# Nanobody mutations at a site on outer envelope pore protein 21B

A loop aspartate, contacted by both CDR1 and CDR2 of the starting nanobody, marks this site on chloroplastic outer envelope pore protein 21B from Brassicaceae. All structures and binding outcomes described here are computational predictions, and none has been measured experimentally.

Target sequence: METSLRYATNSRSLKIHAKEKFPVNSKTRLQLHGELDTGAGVPSYFCAMIRHFFHEASTSLGVGLHYDKREKLRCLVRGKKKFPVITDEVVTFNIKGRCDFDQDFVQRNAKGAAEFDWNIWKFQKDQDVRLRIGYEMFEKVPYLQIRENNWTFNTNLKGKWNVRFDL

Starting nanobody: DVQLVESGGGLVQPGGSLRLSCAASESFFKYYLWAWYRQGPGEQRELVAVIRSLGTAEYADSVKGRFTISRDNAKNMVYLLMSNLRPEDTAVYYCNRRRDAPWGQGTQVTVSS

Structure prediction before any mutation:
Amino acid sequence: METSLRYATNSRSLKIHAKEKFPVNSKTRLQLHGELDTGAGVPSYFCAMIRHFFHEASTSLGVGLHYDKREKLRCLVRGKKKFPVITDEVVTFNIKGRCDFDQDFVQRNAKGAAEFDWNIWKFQKDQDVRLRIGYEMFEKVPYLQIRENNWTFNTNLKGKWNVRFDL
Amino acid sequence: DVQLVESGGGLVQPGGSLRLSCAASESFFKYYLWAWYRQGPGEQRELVAVIRSLGTAEYADSVKGRFTISRDNAKNMVYLLMSNLRPEDTAVYYCNRRRDAPWGQGTQVTVSS
């Protein structure tokens, strides 16, 4: 089980995130995840996804169900693809997309992004730093991520940010 | 995302040898560096060895001269040959990139007399 602590400007509460991944076969994985809001002491959301990996194309596609108390049940579809630009993951290019549908299968949201990752790794100290710069195409918003080992900071040009610590 | 399967662990006496294997389901395997990590009881996961795309290897000081990392780009395999094993090498061993891939289940190595 993978767990993390998360804090975001829009919620202003500490959240505990948990994720578990179950291999269905060598190319397909069931993924469950959700969050607990420590301020309210109740679950914020739950998500179940089936992801299929096309390893020869470095592509994954997923379908799943997302539930939270505000927007209720949603069906989601997402895809990701990664390209090495400079070997040893010094620079990689990523594309990703996601569509959310309500219970009547009407599209309620769409996201698409392209991002570059610059990675710096100091073997002797086991220090792994990532700078990610991306652009979300539907809302037309540039975004930035800085990760150092277990710490992740995300921000965008609309003044939203969050911090994550992987336990 | 890549899928990582570690194998080759077991119980061995001090001074013994083991060869760990990692199968990586990754189409860009030859362009990535690959690494071995280990986690002892109650300890944080630590980096043991790395092998870069061009074949250069680096090792943690605690294992230099005893461990050898290698890769087979045709089979998408990473190996760790461990020699002259000590009780402090007892841990679950994991392969990964720069912590970018989901961790596998790992393979247990136990060194005891």

Numbering runs sequentially along each chain and follows no antibody scheme. Every mutation is in the binder. Each design is made from and compared with the working design, the best so far, which is initially the starting nanobody.

## R52G/S53A

In CDR2, Arg52 rests against target Asp88, and Ser53 hydrogen-bonds to it through both backbone and side chain. Mutating the pair is predicted to be strongly deleterious. No reliable complex emerges. Loss of the hydroxyl or added flexibility from glycine could be responsible.

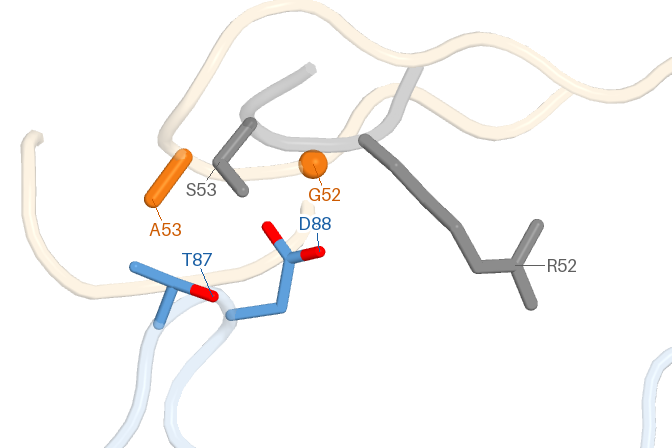
R52G/S53A is shown near target Thr87 and Asp88, with old side chains gray, new ones orange and target residues blue. Throughout, dashed lines are the polar contacts of just the one model drawn; the discussion ignores those that don't recur across predictions.

## Y31K/E58I

Tyr31 in CDR1 lies against target Pro84 and Thr87 and shares a backbone hydrogen bond with Asp88, while Glu58 in CDR2 contacts target Phe123. This design is also predicted to be strongly deleterious. Its placement is uncertain. Lysine may replace the flat ring poorly, although its effect cannot be separated from that of isoleucine.

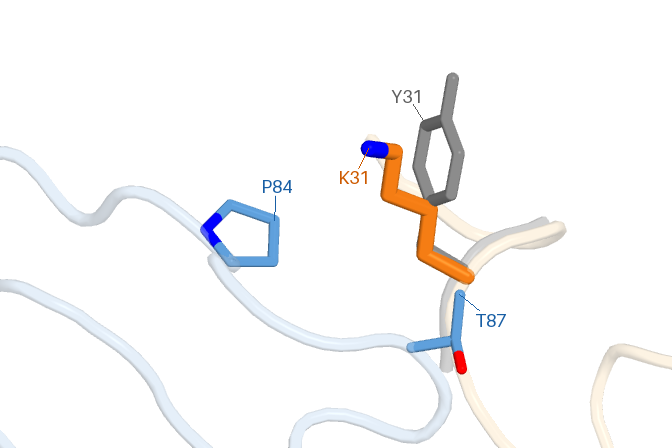
Y31K is shown with target Pro84 and Thr87.

## L33D

Leu33 in CDR1 touches target Asp88 and Trp121, and its backbone hydrogen-bonds to Asp88. Aspartate here is predicted to be deleterious. The binder cannot be placed reliably, plausibly because the new carboxylate repels target Asp88 and Glu89.

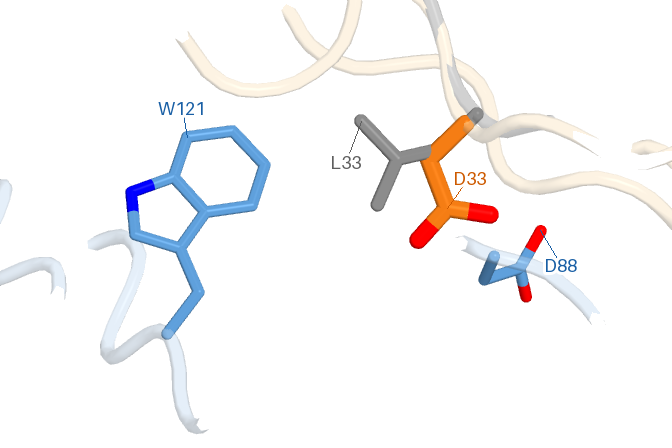
L33D is laid onto the earlier design's pose beside target Asp88 and Trp121.

## S27G/R97Y

Ser27 in CDR1 hydrogen-bonds to target His55 and Ser58 and touches Glu56. Arg97 in CDR3 forms a salt bridge with target Glu89, close to Lys82. Together the mutations are predicted to be deleterious. The pose is unresolved, and loss of the salt bridge is one possible cause.

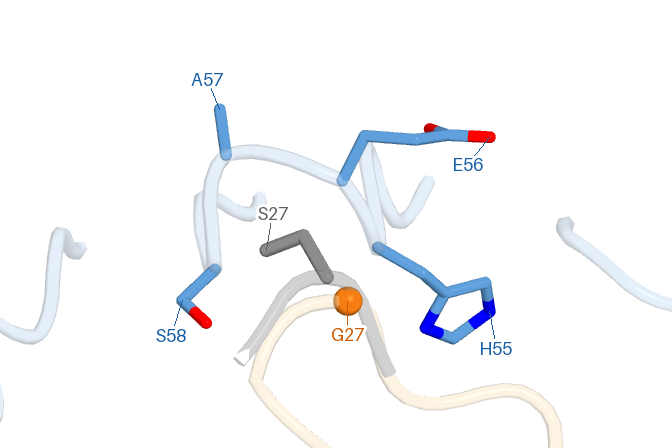
S27G is shown with target His55, Glu56, Ala57 and Ser58.

## F28Y

Phe28 in CDR1 sits against target Ser58 and Pro84. Tyrosine is predicted to be beneficial, and F28Y enters the working design. The ring keeps both partners. Its hydroxyl may suit the partly polar surroundings, but no new contact explains the gain.

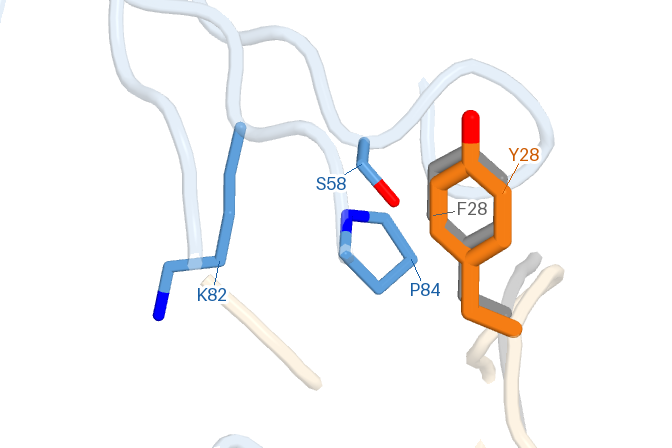
F28Y is shown among target Ser58, Lys82 and Pro84.

## R99V

Arg99 in CDR3 makes a salt bridge with target Asp126. Its replacement is predicted to be deleterious. Valine only grazes target Glu89, and the pose shifts: binder Asp1 trades its salt bridge with target Arg29 for one with Lys27 and loses Phe53 and His55. The long cationic side chain probably helps hold the binder in register.

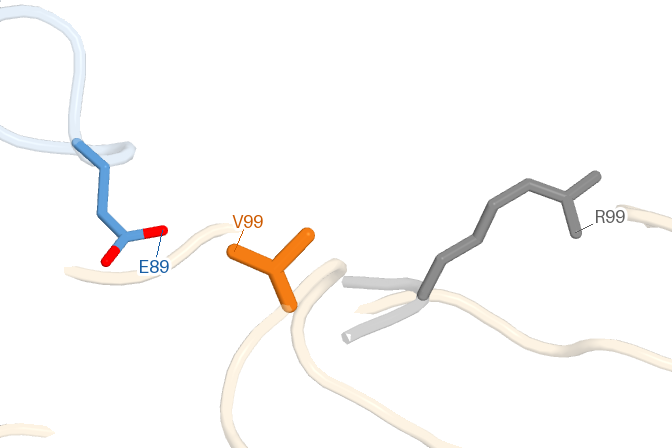
R99V is shown near target Glu89, with the old binder laid onto the new pose.

## S53D/P102I

Binder Ser53 hydrogen-bonds to target Asp88, whereas Pro102 in CDR3 only brushes target Lys21 and Arg29. The predicted effect is strongly deleterious. No dependable pose results. Repulsion between the new aspartate and target Asp88 is a likely cause, though P102I may contribute.

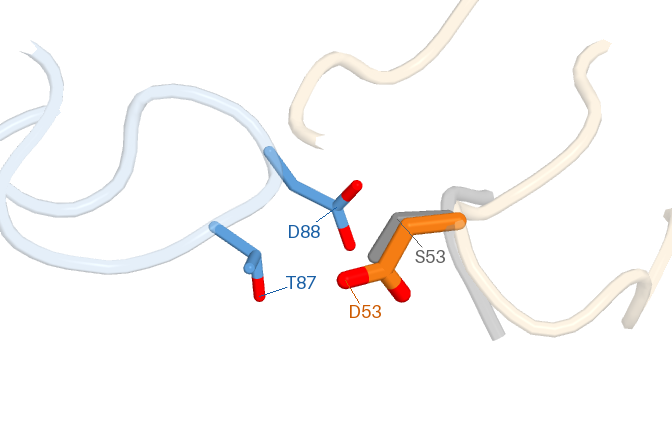
S53D is laid onto the earlier design's pose beside target Thr87 and Asp88.

## S53T

This mutation alters only Ser53, the hydrogen-bond partner of target Asp88, keeping a hydroxyl and adding a methyl group. It is predicted to be strongly deleterious. The complex is again poorly defined, suggesting that a branched side chain crowds the target loop or misdirects the hydroxyl.

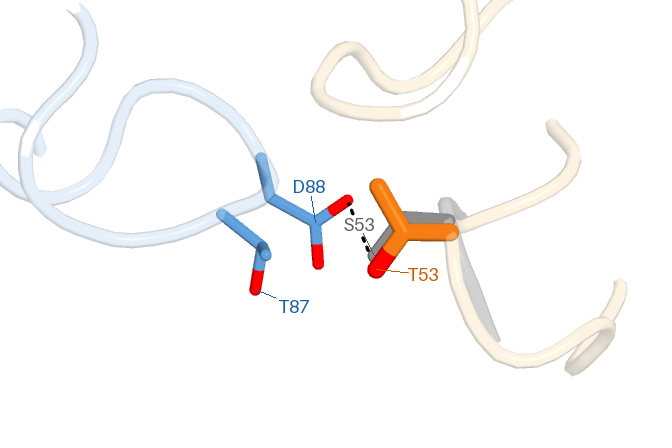
S53T is shown with target Thr87 and Asp88.

## Y59T/R97L

Tyr59 in CDR2 makes marginal contact with target Phe123, and binder Arg97 pairs with target Glu89. The combination is predicted to be deleterious. Thr59 remains marginal, while Leu97 touches Glu89 without a salt bridge. Both designs that remove Arg97 fare worse, which points to its charge, although neither isolates it.

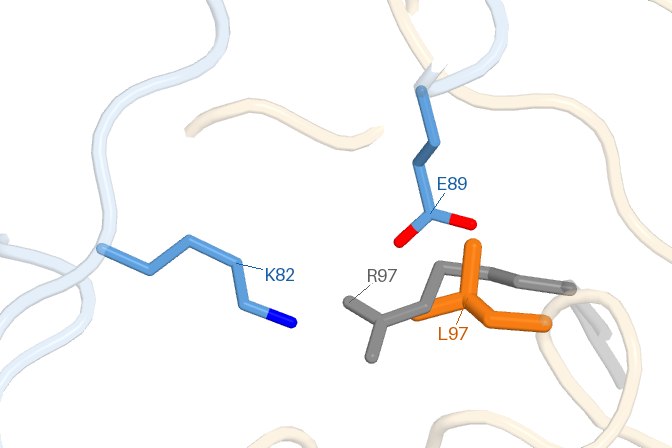
R97L is shown with target Lys82 and Glu89.

## E58M

Binder Glu58 leans on target Phe123. Methionine in its place is predicted to be deleterious. The same packing persists, and binder Arg52 even gains a salt bridge with target Asp88, so the contacts do not account for the decline.

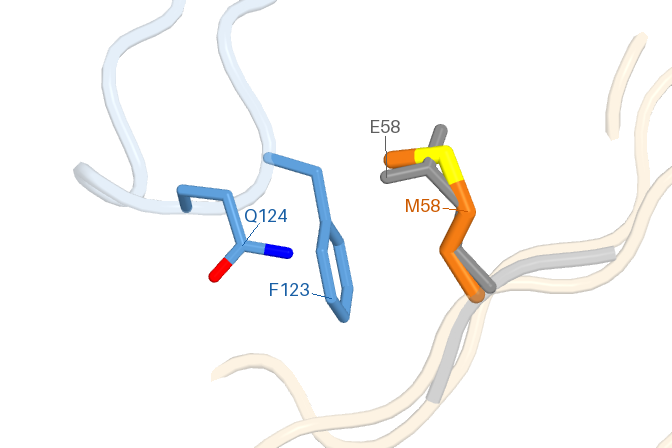
E58M is shown beside target Phe123 and Gln124.

## L33Q

Binder Leu33, which contacts target Asp88 and Trp121, becomes glutamine. The mutation is predicted to be beneficial and is carried forward. Gln33 retains those contacts and adds a hydrogen bond to target Glu89, while CDR3 gains contacts with target Asp128 and Arg147. An uncharged donor probably suits this acidic loop better than either leucine or aspartate.

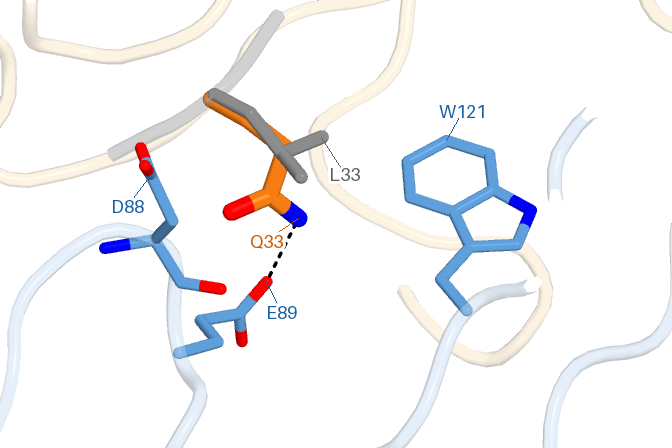
L33Q is shown among target Asp88, Glu89 and Trp121.

## A35S/D100H

Ala35 in CDR1 touches target Trp121. In the working design, Asp100 in CDR3 forms a salt bridge with target Arg130 and contacts Arg147, but lies near the like-charged Asp128. The pair is predicted to be beneficial, and both mutations are kept.

His100 packs against target Asp128, Arg147 and Asn149, hydrogen-bonding to Arg147 and the Asn149 backbone. Ser35 scarcely reaches Trp121. Relief of repulsion and the new hydrogen bonds may explain the gain, but neither mutation is tested alone.

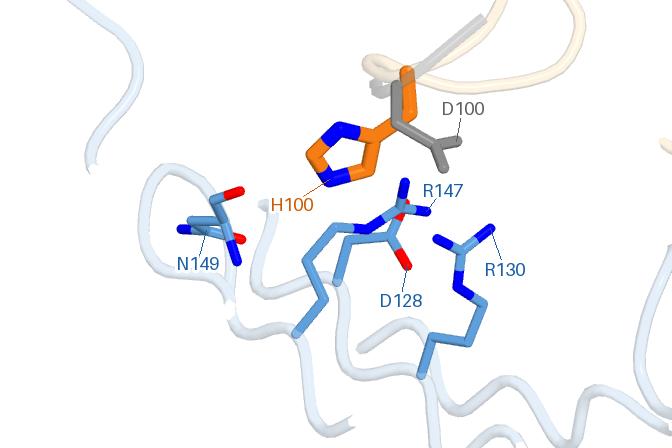
D100H is shown with target Asp128, Arg130, Arg147 and Asn149.

## Y32P

Tyr32 in CDR1 rests on target Glu89. Proline is predicted to be strongly deleterious. No convincing pose remains. Besides removing the aromatic ring, proline may distort the backbone between binder residues 31 and 33, both of which hydrogen-bond to target Asp88.

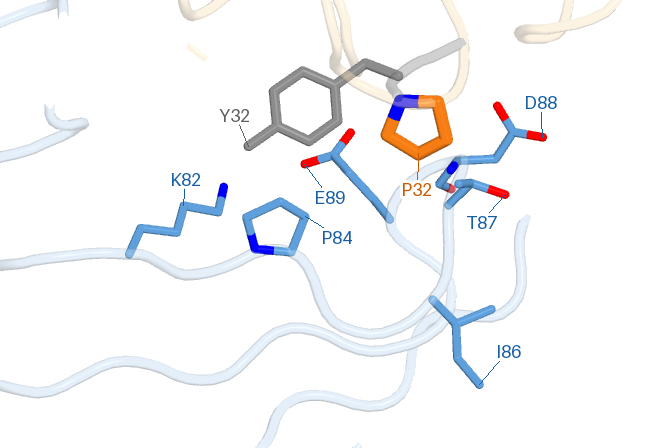
Y32P is laid onto the earlier design's pose near target Pro84, Thr87, Asp88 and Glu89.

## S27G/A101G

Binder Ser27 now hydrogen-bonds to the backbone of target His55 and Glu56, while Ala101 in CDR3 has no consistent target contact. The two glycines are predicted to be beneficial and join the working design.

Gly27 makes a backbone-to-backbone hydrogen bond with target His55, and Gly101 still lacks a steady partner. Elsewhere, binder Tyr31 and Tyr32 gain packing on target Pro84, and binder Arg98 gains a salt bridge with target Glu89. Greater backbone freedom may let the loops settle. The earlier loss with S27G/R97Y may therefore reflect R97Y, although the backgrounds differ.

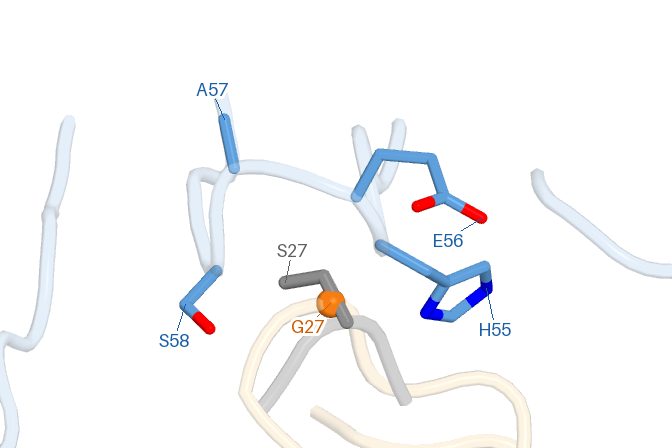
S27G is shown alongside target His55, Glu56, Ala57 and Ser58.

## R52V

Binder Arg52 lies against target Asp88. Valine is predicted to be neutral, and the working design is unchanged. Val52 keeps the contact, which suggests that positive charge is dispensable here.

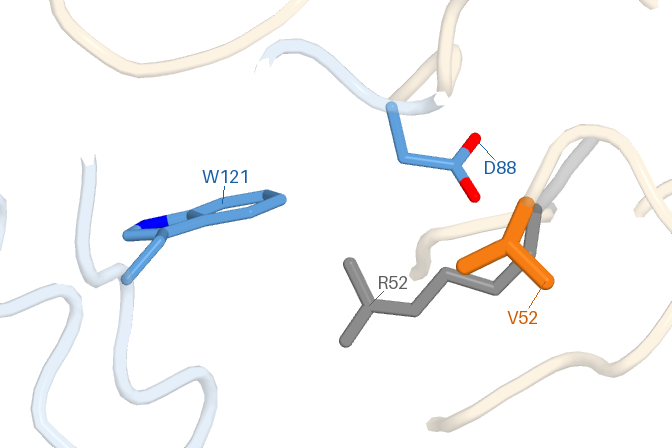
R52V is shown with target Asp88 and Trp121.

## Y31H

Binder Tyr31 covers target Pro84 and Thr87 and bonds to the Asp88 backbone. The prediction for histidine is neutral, so tyrosine stays. His31 preserves all these contacts, and a smaller flat ring appears sufficient.

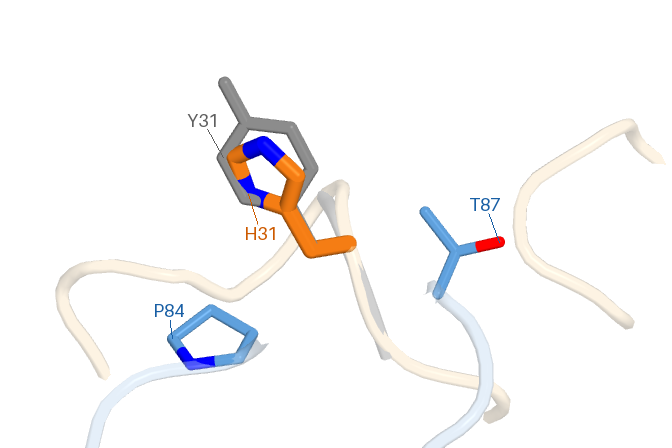
Y31H is shown beside target Pro84 and Thr87.

## E26D/R52Y

Glu26 in CDR1 hydrogen-bonds to target Ser58, and binder Arg52 touches target Asp88. This design is predicted to be neutral and is not adopted. Asp26 and Tyr52 keep their respective contacts, consistent with some tolerance of side-chain size at both positions.

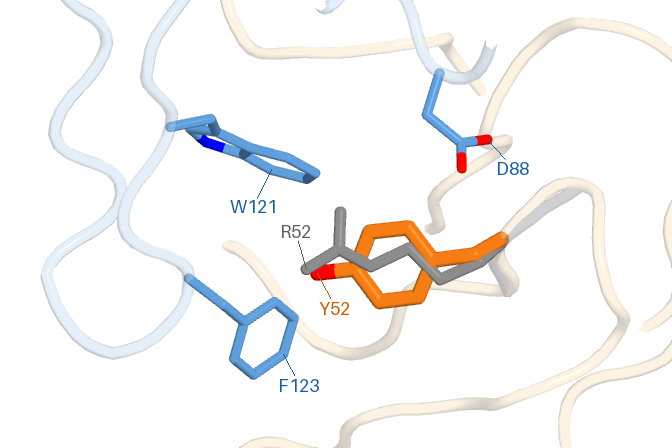
R52Y is shown among target Asp88, Trp121 and Phe123.

## V50M/R98L

Val50 in CDR2 contacts target Trp121 and Phe123. Arg98 in CDR3 forms salt bridges with target Glu89 and Asp128, hydrogen-bonds to Asn119 and lies on Trp121. Replacing both is predicted to be deleterious. Met50 keeps its aromatic partners, whereas Leu98 retains only Trp121. The lost polar network is the likelier cause, though methionine's bulk may also matter.

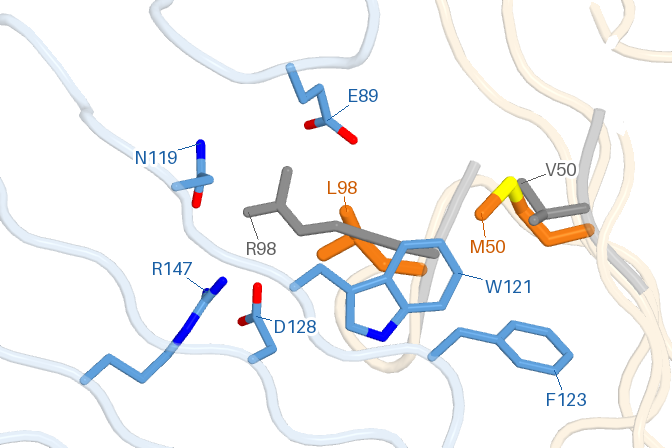
V50M/R98L is shown with target Glu89, Asn119, Trp121, Phe123, Asp128 and Arg147.

## Final design and site preferences

The best design overall carries S27G/F28Y/L33Q/A35S/D100H/A101G. It is predicted to be far better than the starting nanobody, with a confidently modelled interface.

Final sequence: DVQLVESGGGLVQPGGSLRLSCAASEGYFKYYQWSWYRQGPGEQRELVAVIRSLGTAEYADSVKGRFTISRDNAKNMVYLLMSNLRPEDTAVYYCNRRRHGPWGQGTQVTVSS

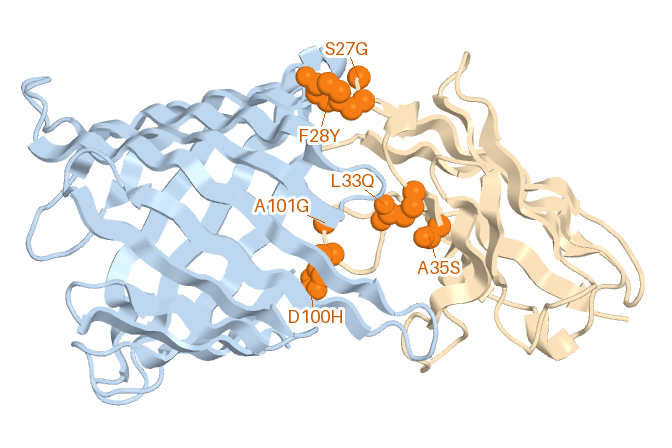
The final complex shows the target in pale blue and the binder in pale orange, with side chains that differ from the start as orange spheres.

The predictions favor a binder that holds target Asp88 through the backbones of positions 31, 33 and 53 and the small hydroxyl of Ser53. Around this anchor they favor flat rings at 28, 31 and 32 against target Pro84, and an uncharged donor at 33 for target Glu89. Binder Leu47 and Val50 supply nonpolar packing on target Trp121 and Phe123.

In CDR3, the preferred pattern is arginine at 97, 98 and 99, facing target Glu89, Asp126 and Asp128. Histidine at 100 is favored together with Ser35, as is the glycine pair at 27 and 101. Position 52 accepts arginine, valine or tyrosine.

The predictions argue against negative charge beside target Asp88, threonine at 53, proline at 32, hydrophobic replacements for binder Glu58, and removal of the CDR3 arginines.